Designing a minibinder against a bacterial molybdopterin synthase sulfur carrier subunit

The target is the sulfur carrier subunit of a bacterial molybdopterin synthase.

Target sequence: MTTHGGMLTVRLVLFAQYRELLGDRERSVEVSEGTTPRALLARLSAGNSRLEALQAVVRFLVNSEFVSGEEPLQEGDELAFVPPVAGG

Starting binder: MSVYELAERLLARELLRELGDERRARREARRIIRNYRRGRTEKLTENERDGAIISLIVAAKALAAQ

Predicted structure:
Amino acid sequence: MTTHGGMLTVRLVLFAQYRELLGDRERSVEVSEGTTPRALLARLSAGNSRLEALQAVVRFLVNSEFVSGEEPLQEGDELAFVPPVAGG
Amino acid sequence: MSVYELAERLLARELLRELGDERRARREARRIIRNYRRGRTEKLTENERDGAIISLIVAAKALAAQ
Repeated sequence: MTTHGGMLTVRLVLFAQYRELLGDRERSVEVSEGTTPRALLARLSAGNSRLEALQAVVRFLVNSEFVSGEEPLQEGDELAFVPPVAGG
Repeated sequence: MSVYELAERLLARELLRELGDERRARREARRIIRNYRRGRTEKLTENERDGAIISLIVAAKALAAQ
């Protein structure tokens, strides 16, 4: 199945600080067509200074592969935000 | 090559980005993956445990594609 009305469903998998700050290990999120991982992270981080700070150092994992975060998500994509391993 | 060996290499690459020191990155990746593999996760930070998990997921996908 494809997108309907320009909305996509993406499965979000949360690790480390993201799990702690956002409260879920996994959840489905609806995003508009054209939404990138970076844009979705910005939306989720708004109003939370700890999440906003992490945006500078995050890596993105889409369907178990590291990506730049600048390409649009697709229906059914699995997305994870990966914080620094060595950083506190 | 085992999934753990590939995960260690992948984690070292990520740690190189963070630490800027290849030798330190390799040493830390080895420590993290070895402790994770041996079930000694209490010796790891939450970020290190999740780093190991993520590296194993990525490694497993890469090996399955061969």

All structures and outcomes here come from a prediction model, so they may differ from what a real binding experiment would show.

The first candidate makes two changes in the binder's first helix, E14->Q and L19->Q, and per the model they severely impair recognition of the target. In the starting design, E14 forms a salt bridge with the target's R59 and leans on its F66, while L19 rests against the target's A86. The pair removes a charge and makes a greasy side chain polar, and the model can no longer place the binder reliably. This candidate cannot tell us which change is responsible. The starting sequence remains the working design.

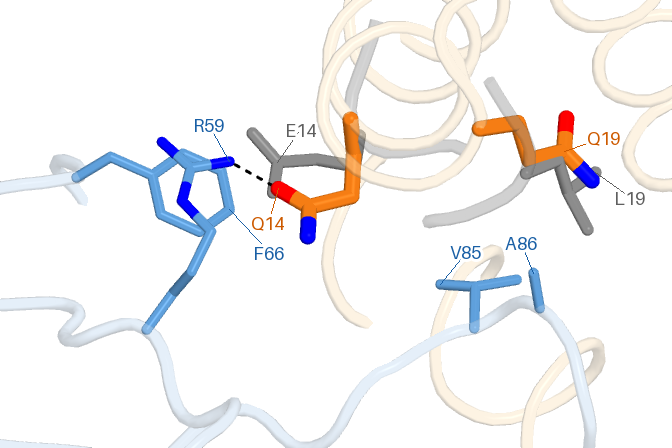
E14->Q and L19->Q near the target's R59, F66, V85 and A86, with old side chains in gray, new ones in orange and target residues in blue. Only one of the repeated predictions is pictured each time, with dashes for its possible hydrogen bonds; a bond that most other predictions lack is treated as absent in the text.

Next comes R13->E, also in the first helix, and predicted binding moves neither up nor down. Neither side chain keeps a steady hold on the target, which probably explains why a full charge reversal matters so little. The binder's L19 slips off the target's A86 at no apparent cost. The change is not kept.

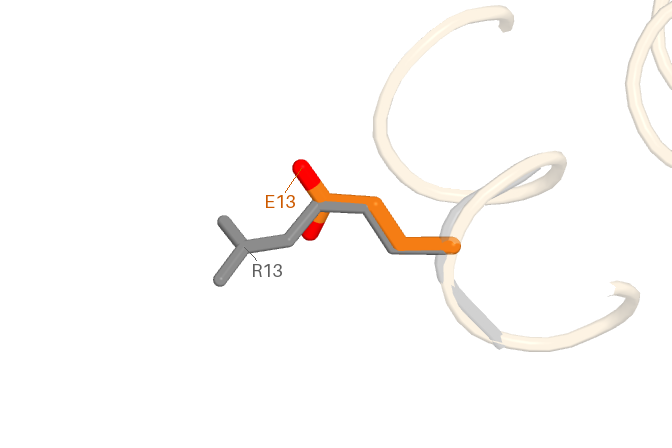
R13->E, with no target residue close enough to be drawn.

With R17->A, the binder is expected to bind far more weakly than the working design. Its R17 lies against the target's R59, putting two positive charges close together, so removing one might look helpful. Yet with alanine the model finds no dependable binding arrangement. Evidently relieving that repulsion is not enough, though the contacts don't reveal what alanine fails to supply. R17 stays.

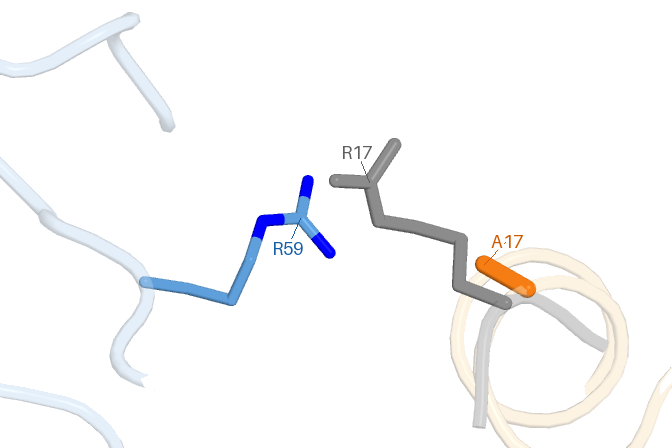
R17->A beside the target's R59.

Per the model, I57->R in the third helix greatly enhances recognition of the target. The isoleucine only grazes the target's S64, whereas the longer, positively charged arginine reaches E78 on a target strand and forms a salt bridge. The binder's K61, one helical turn away, also gains a salt bridge with the target's E65, while its L15 and L19 lose touch with the target's A86. The likely lesson is that this end of the helix faces acidic groups that a short hydrophobic side chain cannot use. This candidate becomes the working design.

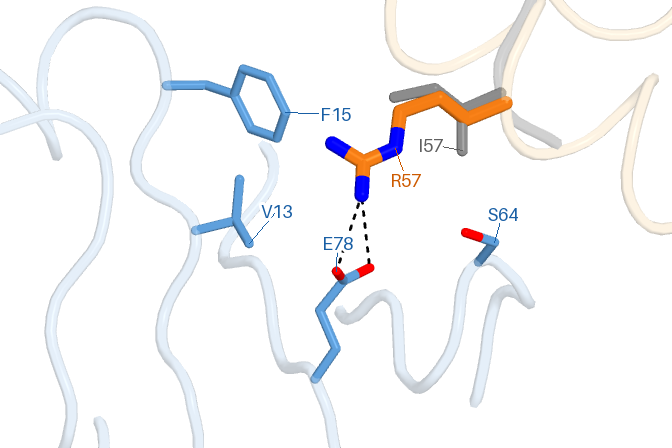
I57->R among the target's V13, F15, S64 and E78.

After T45->K, in the loop leading into the third helix, predicted binding moves downward. The threonine just brushes the target's V85, and the lysine finds no lasting partner. The binder's L15 and L19 return to the target's A86, but its E18 stops resting on V85. These small shifts don't clearly explain the decline. Threonine often stabilizes the start of a helix, so the cost might lie within the binder itself. T45 stays.

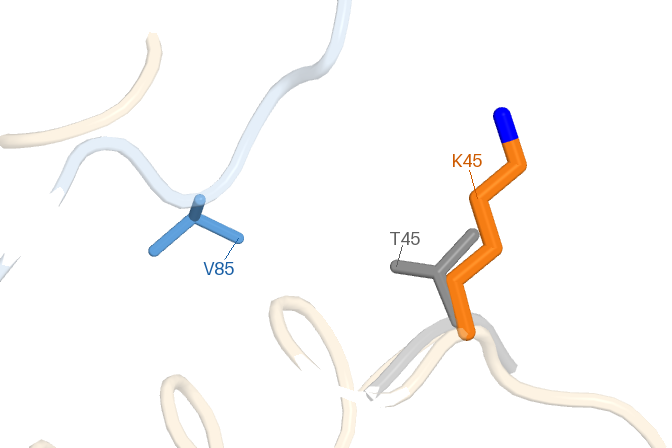
T45->K near the target's V85.

The next candidate tries E14->Q alone, and it is predicted to bind more strongly than the working design. The glutamate's salt bridge with the target's R59 becomes a hydrogen bond from glutamine, and its contact with the target's F66 goes. Giving up a salt bridge sounds costly, but a neutral amide may be easier to accommodate near this hydrophobic surface. The result also casts suspicion on L19->Q in the first candidate, although that binder lacked R57 and the comparison is imperfect. Q14 joins R57 in the working design.

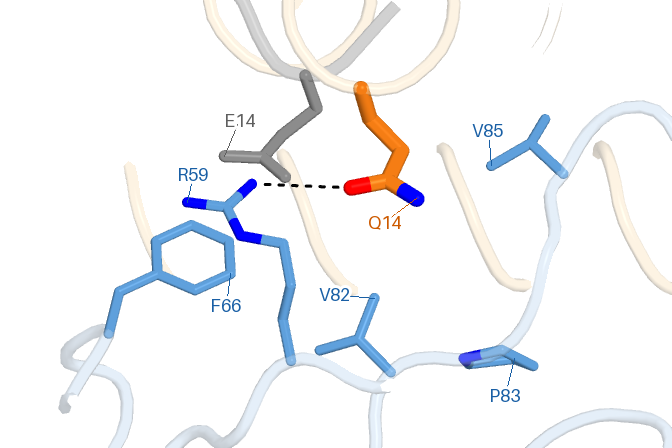
E14->Q with the target's R59, F66, V82, P83 and V85.

Per the model, E46->K, near the start of the third helix, badly impairs recognition. The binder's E46 forms a salt bridge with the target's R19, and with lysine in its place no convincing complex emerges. The change removes an attraction and sets a positive charge opposite an arginine, either of which could contribute to the loss. The working design keeps E46.

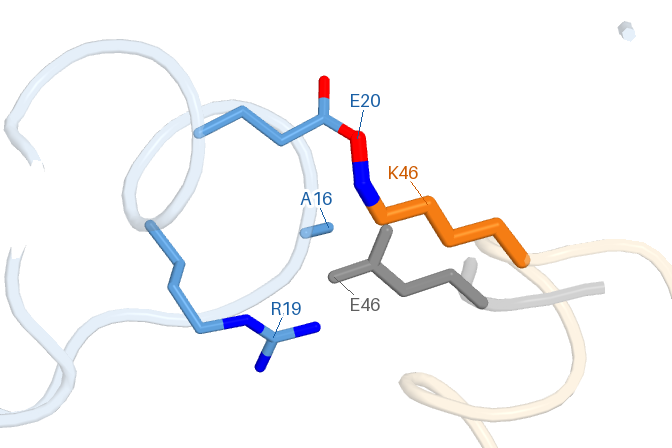
E46->K near the target's A16, R19 and E20.

Following N35->D in the second helix, modelled binding stays about level. Neither residue has a regular partner on the target, so the added charge presumably has little to act on. The hydrogen bond between the binder's Q14 and the target's R59 disappears, hinting that this bond alone is not what makes glutamine useful. The change is set aside.

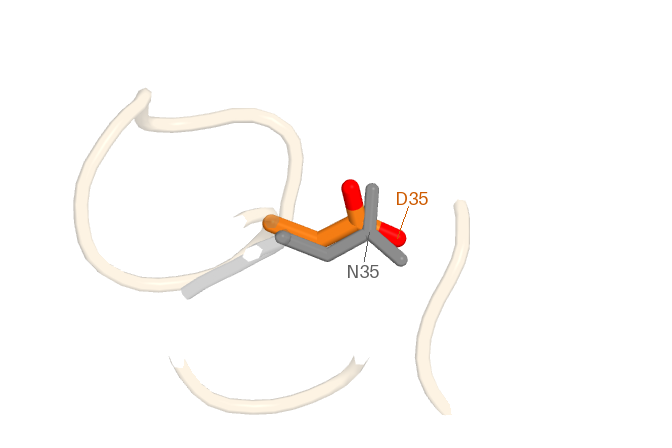
N35->D, with no target residue near enough to appear.

A binder carrying R17->T is expected to bind about as strongly as the working design. Threonine gives up the contact with the target's R59, along with the clash of like charges. Elsewhere, the binder's Q14 gains a hydrogen bond to the backbone of the target's P83 and its I54 settles against that proline, while its E18 and N47 lose contacts with the target's V85 and Q17, respectively. So arginine is not essential here. Why threonine is tolerated when alanine was not is unclear, especially as the working design has changed in between. R17 is retained.

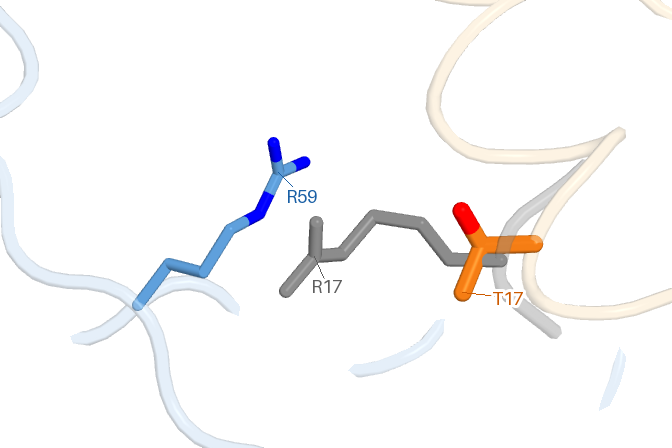
R17->T beside the target's R59.

Per the model, the pair E18->D and D50->T impairs recognition. The binder's shorter D18 still touches the target's P84 and hydrogen bonds to the backbone of V85 and A86, but no longer lies against V85. In the third helix, the binder's T50 keeps aspartate's contact with the target's F15, yet loses the hydrogen bond to the A16 backbone and the salt bridge with R19. New contacts from the binder's Q14 and I54 to the target's F66 accompany these losses. Removing an acid from R19 is a plausible cause, but the two changes cannot be separated, and both are dropped.

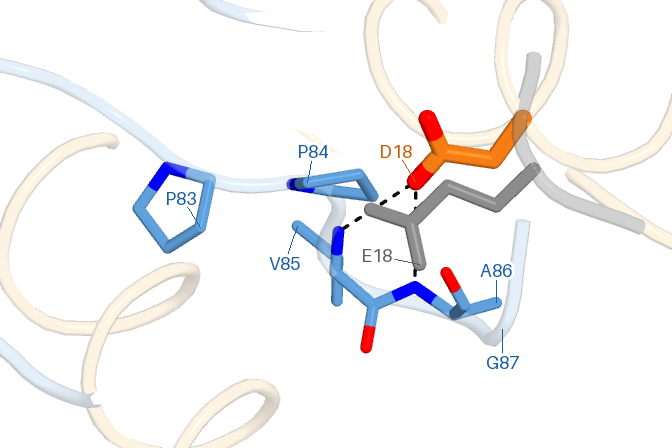
E18->D alongside the target's P83, P84, V85, A86 and G87.

When R17->L is combined with E18->D, predicted binding moves sharply downward. The contacts look reassuring: the binder's L17 rests on the target's R59 without any charge repulsion, and its D18 keeps the backbone hydrogen bonds while adding a salt bridge to R59 and a contact with A86. D18 again loses the close fit against V85, but that hardly accounts for so large a drop. Both candidates containing E18->D fare worse, which makes it a suspect, though it is never tested alone. Neither change is kept.

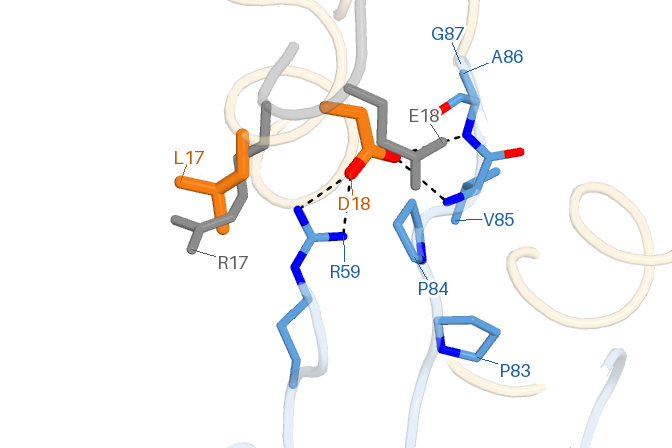
R17->L and E18->D with the target's R59 and its P83 to G87 stretch.

With K61->L, toward the end of the third helix, the binder is expected to bind far more weakly. Its lysine hydrogen bonds to the backbone of the target's N63, lies along S64 and E65, and forms a salt bridge with E65. Leucine offers neither a charge nor a side-chain hydrogen bond donor to this polar loop, which is probably why the model can no longer settle on a binding position. K61 stays.

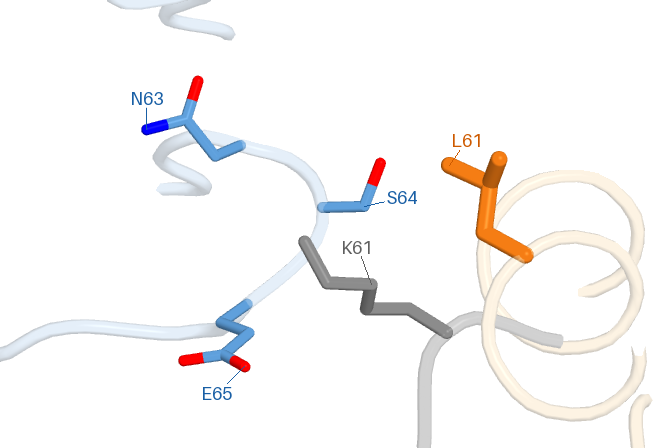
K61->L facing the target's N63, S64 and E65.

Per the model, K61->R leaves recognition essentially intact. Arginine still lies along the target's S64 and E65 and keeps the salt bridge, although the hydrogen bond to the N63 backbone goes. Elsewhere, the binder's Q14 trades the target's R59 for the backbone of P83, among other small shifts. Set beside the leucine result, this suggests that a long, positive side chain matters more than that particular bond to N63. The working design keeps its lysine.

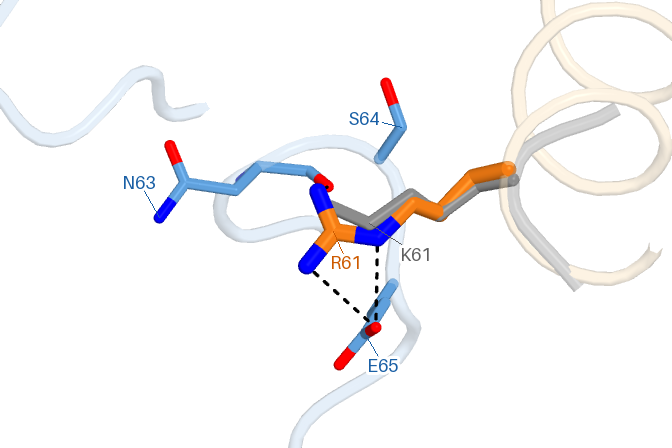
K61->R facing the target's N63, S64 and E65.

After E46->P, modelled binding falls steeply. The salt bridge with the target's R19 is gone, and proline makes no stable contact in its place. Proline can also alter the backbone, but the loss shared by the proline and lysine variants is the negative charge. That makes the pairing with R19 the simplest explanation for both, and E46 stays again.

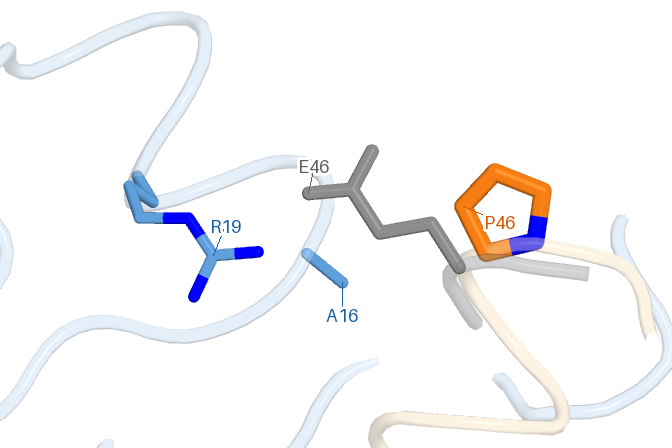
E46->P near the target's A16 and R19.

A binder with L19->I is predicted to bind about as strongly as the working design. At this stage the leucine only skims the target's A86, and isoleucine does the same. Such a light contact seems indifferent to how the hydrophobic side chain branches. The change is not carried forward.

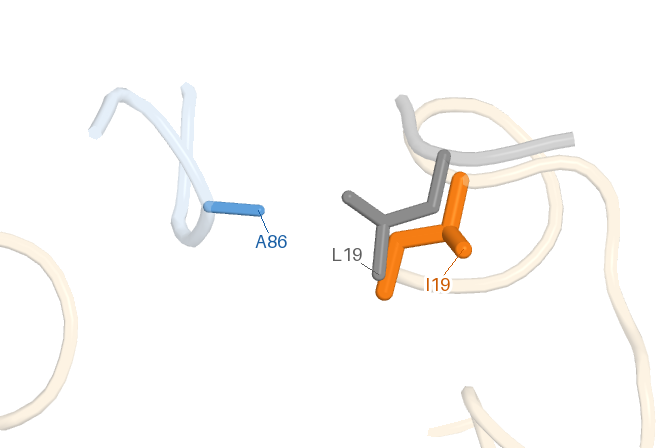
L19->I next to the target's A86.

Per the model, R13->E together with S55->F enhances recognition. Position 13 still has no steady partner on the target. In the third helix, the small serine had none either, but phenylalanine reaches the target's F66 and V82, a hydrophobic surface well suited to an aromatic ring. The binder's I54 shifts from the target's V82 to P83 and its D50 moves against A16, while its N47 loses hydrogen bonds to Q17 and the P84 backbone. Since R13->E alone made little difference earlier, F55 is the likelier source of the gain, though that test used the starting design. Both changes enter the working design.

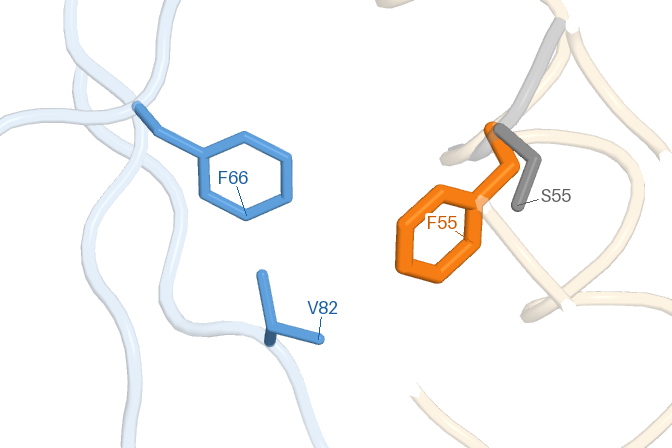
S55->F with the target's F66 and V82.

With I32->Y in the second helix, predicted binding moves neither up nor down. Isoleucine hardly reaches the target's V85, whereas tyrosine hydrogen bonds to the backbone of V85 and G87. The binder's N47 regains its bond to the target's P84 backbone, and its E48 meets G87. However, the binder's L11, I54 and F55 lose contact with the target's V85, P83 and V82, respectively, and its R49 comes near the like-charged target R19. The gains and losses appear to cancel, and I32 stays.

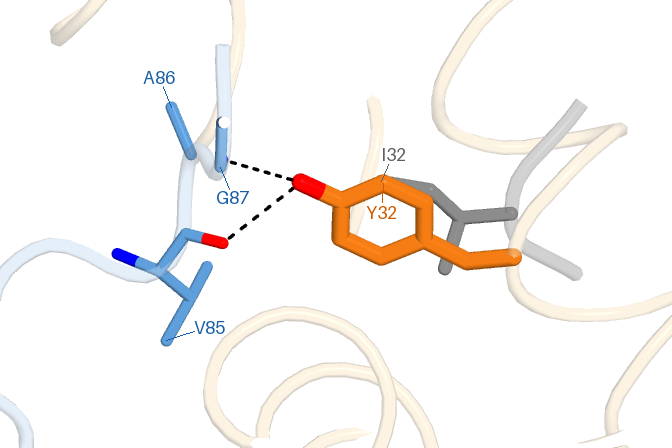
I32->Y near the target's V85, A86 and G87.

The best design overall carries R13->E, E14->Q, S55->F and I57->R. The model places it on the target with confidence and predicts much stronger binding than for the starting design.

Final binder: MSVYELAERLLAEQLLRELGDERRARREARRIIRNYRRGRTEKLTENERDGAIIFLRVAAKALAAQ

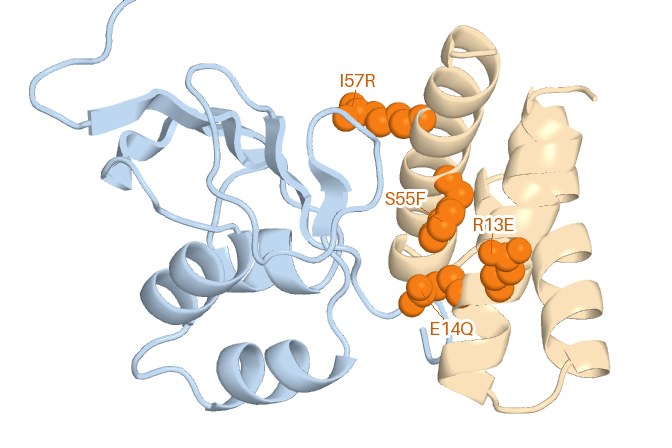
The whole final complex, with the target in pale blue, the binder in pale orange and the side chains that differ from the start as orange spheres.

For this target, the predictions favor a third helix with a hydrophobic middle and oppositely charged ends. Near its start, the binder's E46 and D50 pair with the target's R19, and in the final design D50 also reaches R25. In the middle, the binder's I53, I54, F55 and V58 cover the target's F15, L61, F66, V82 and P83, with a large aromatic apparently welcome at 55. Farther along, the predictions favor arginine at binder position 57 for the target's E78, and lysine or arginine at 61 for the target's N63 to E65 loop.

On the binder's first helix, they favor neutral glutamine at 14 near the target's R59. The best design also keeps hydrophobic L11, L15 and L19 against the target's V85 and A86, with E18 hydrogen bonding to the backbone there. Position 17 accepts arginine or threonine, while 13 and 35 appear to tolerate a change of charge.

The predictions argue against removing the acid at binder position 46 or the positive charge at 61, and against alanine at 17 or lysine at 45. L19->Q, R17->L, E18->D and D50->T also deserve caution, though each is seen only alongside another change.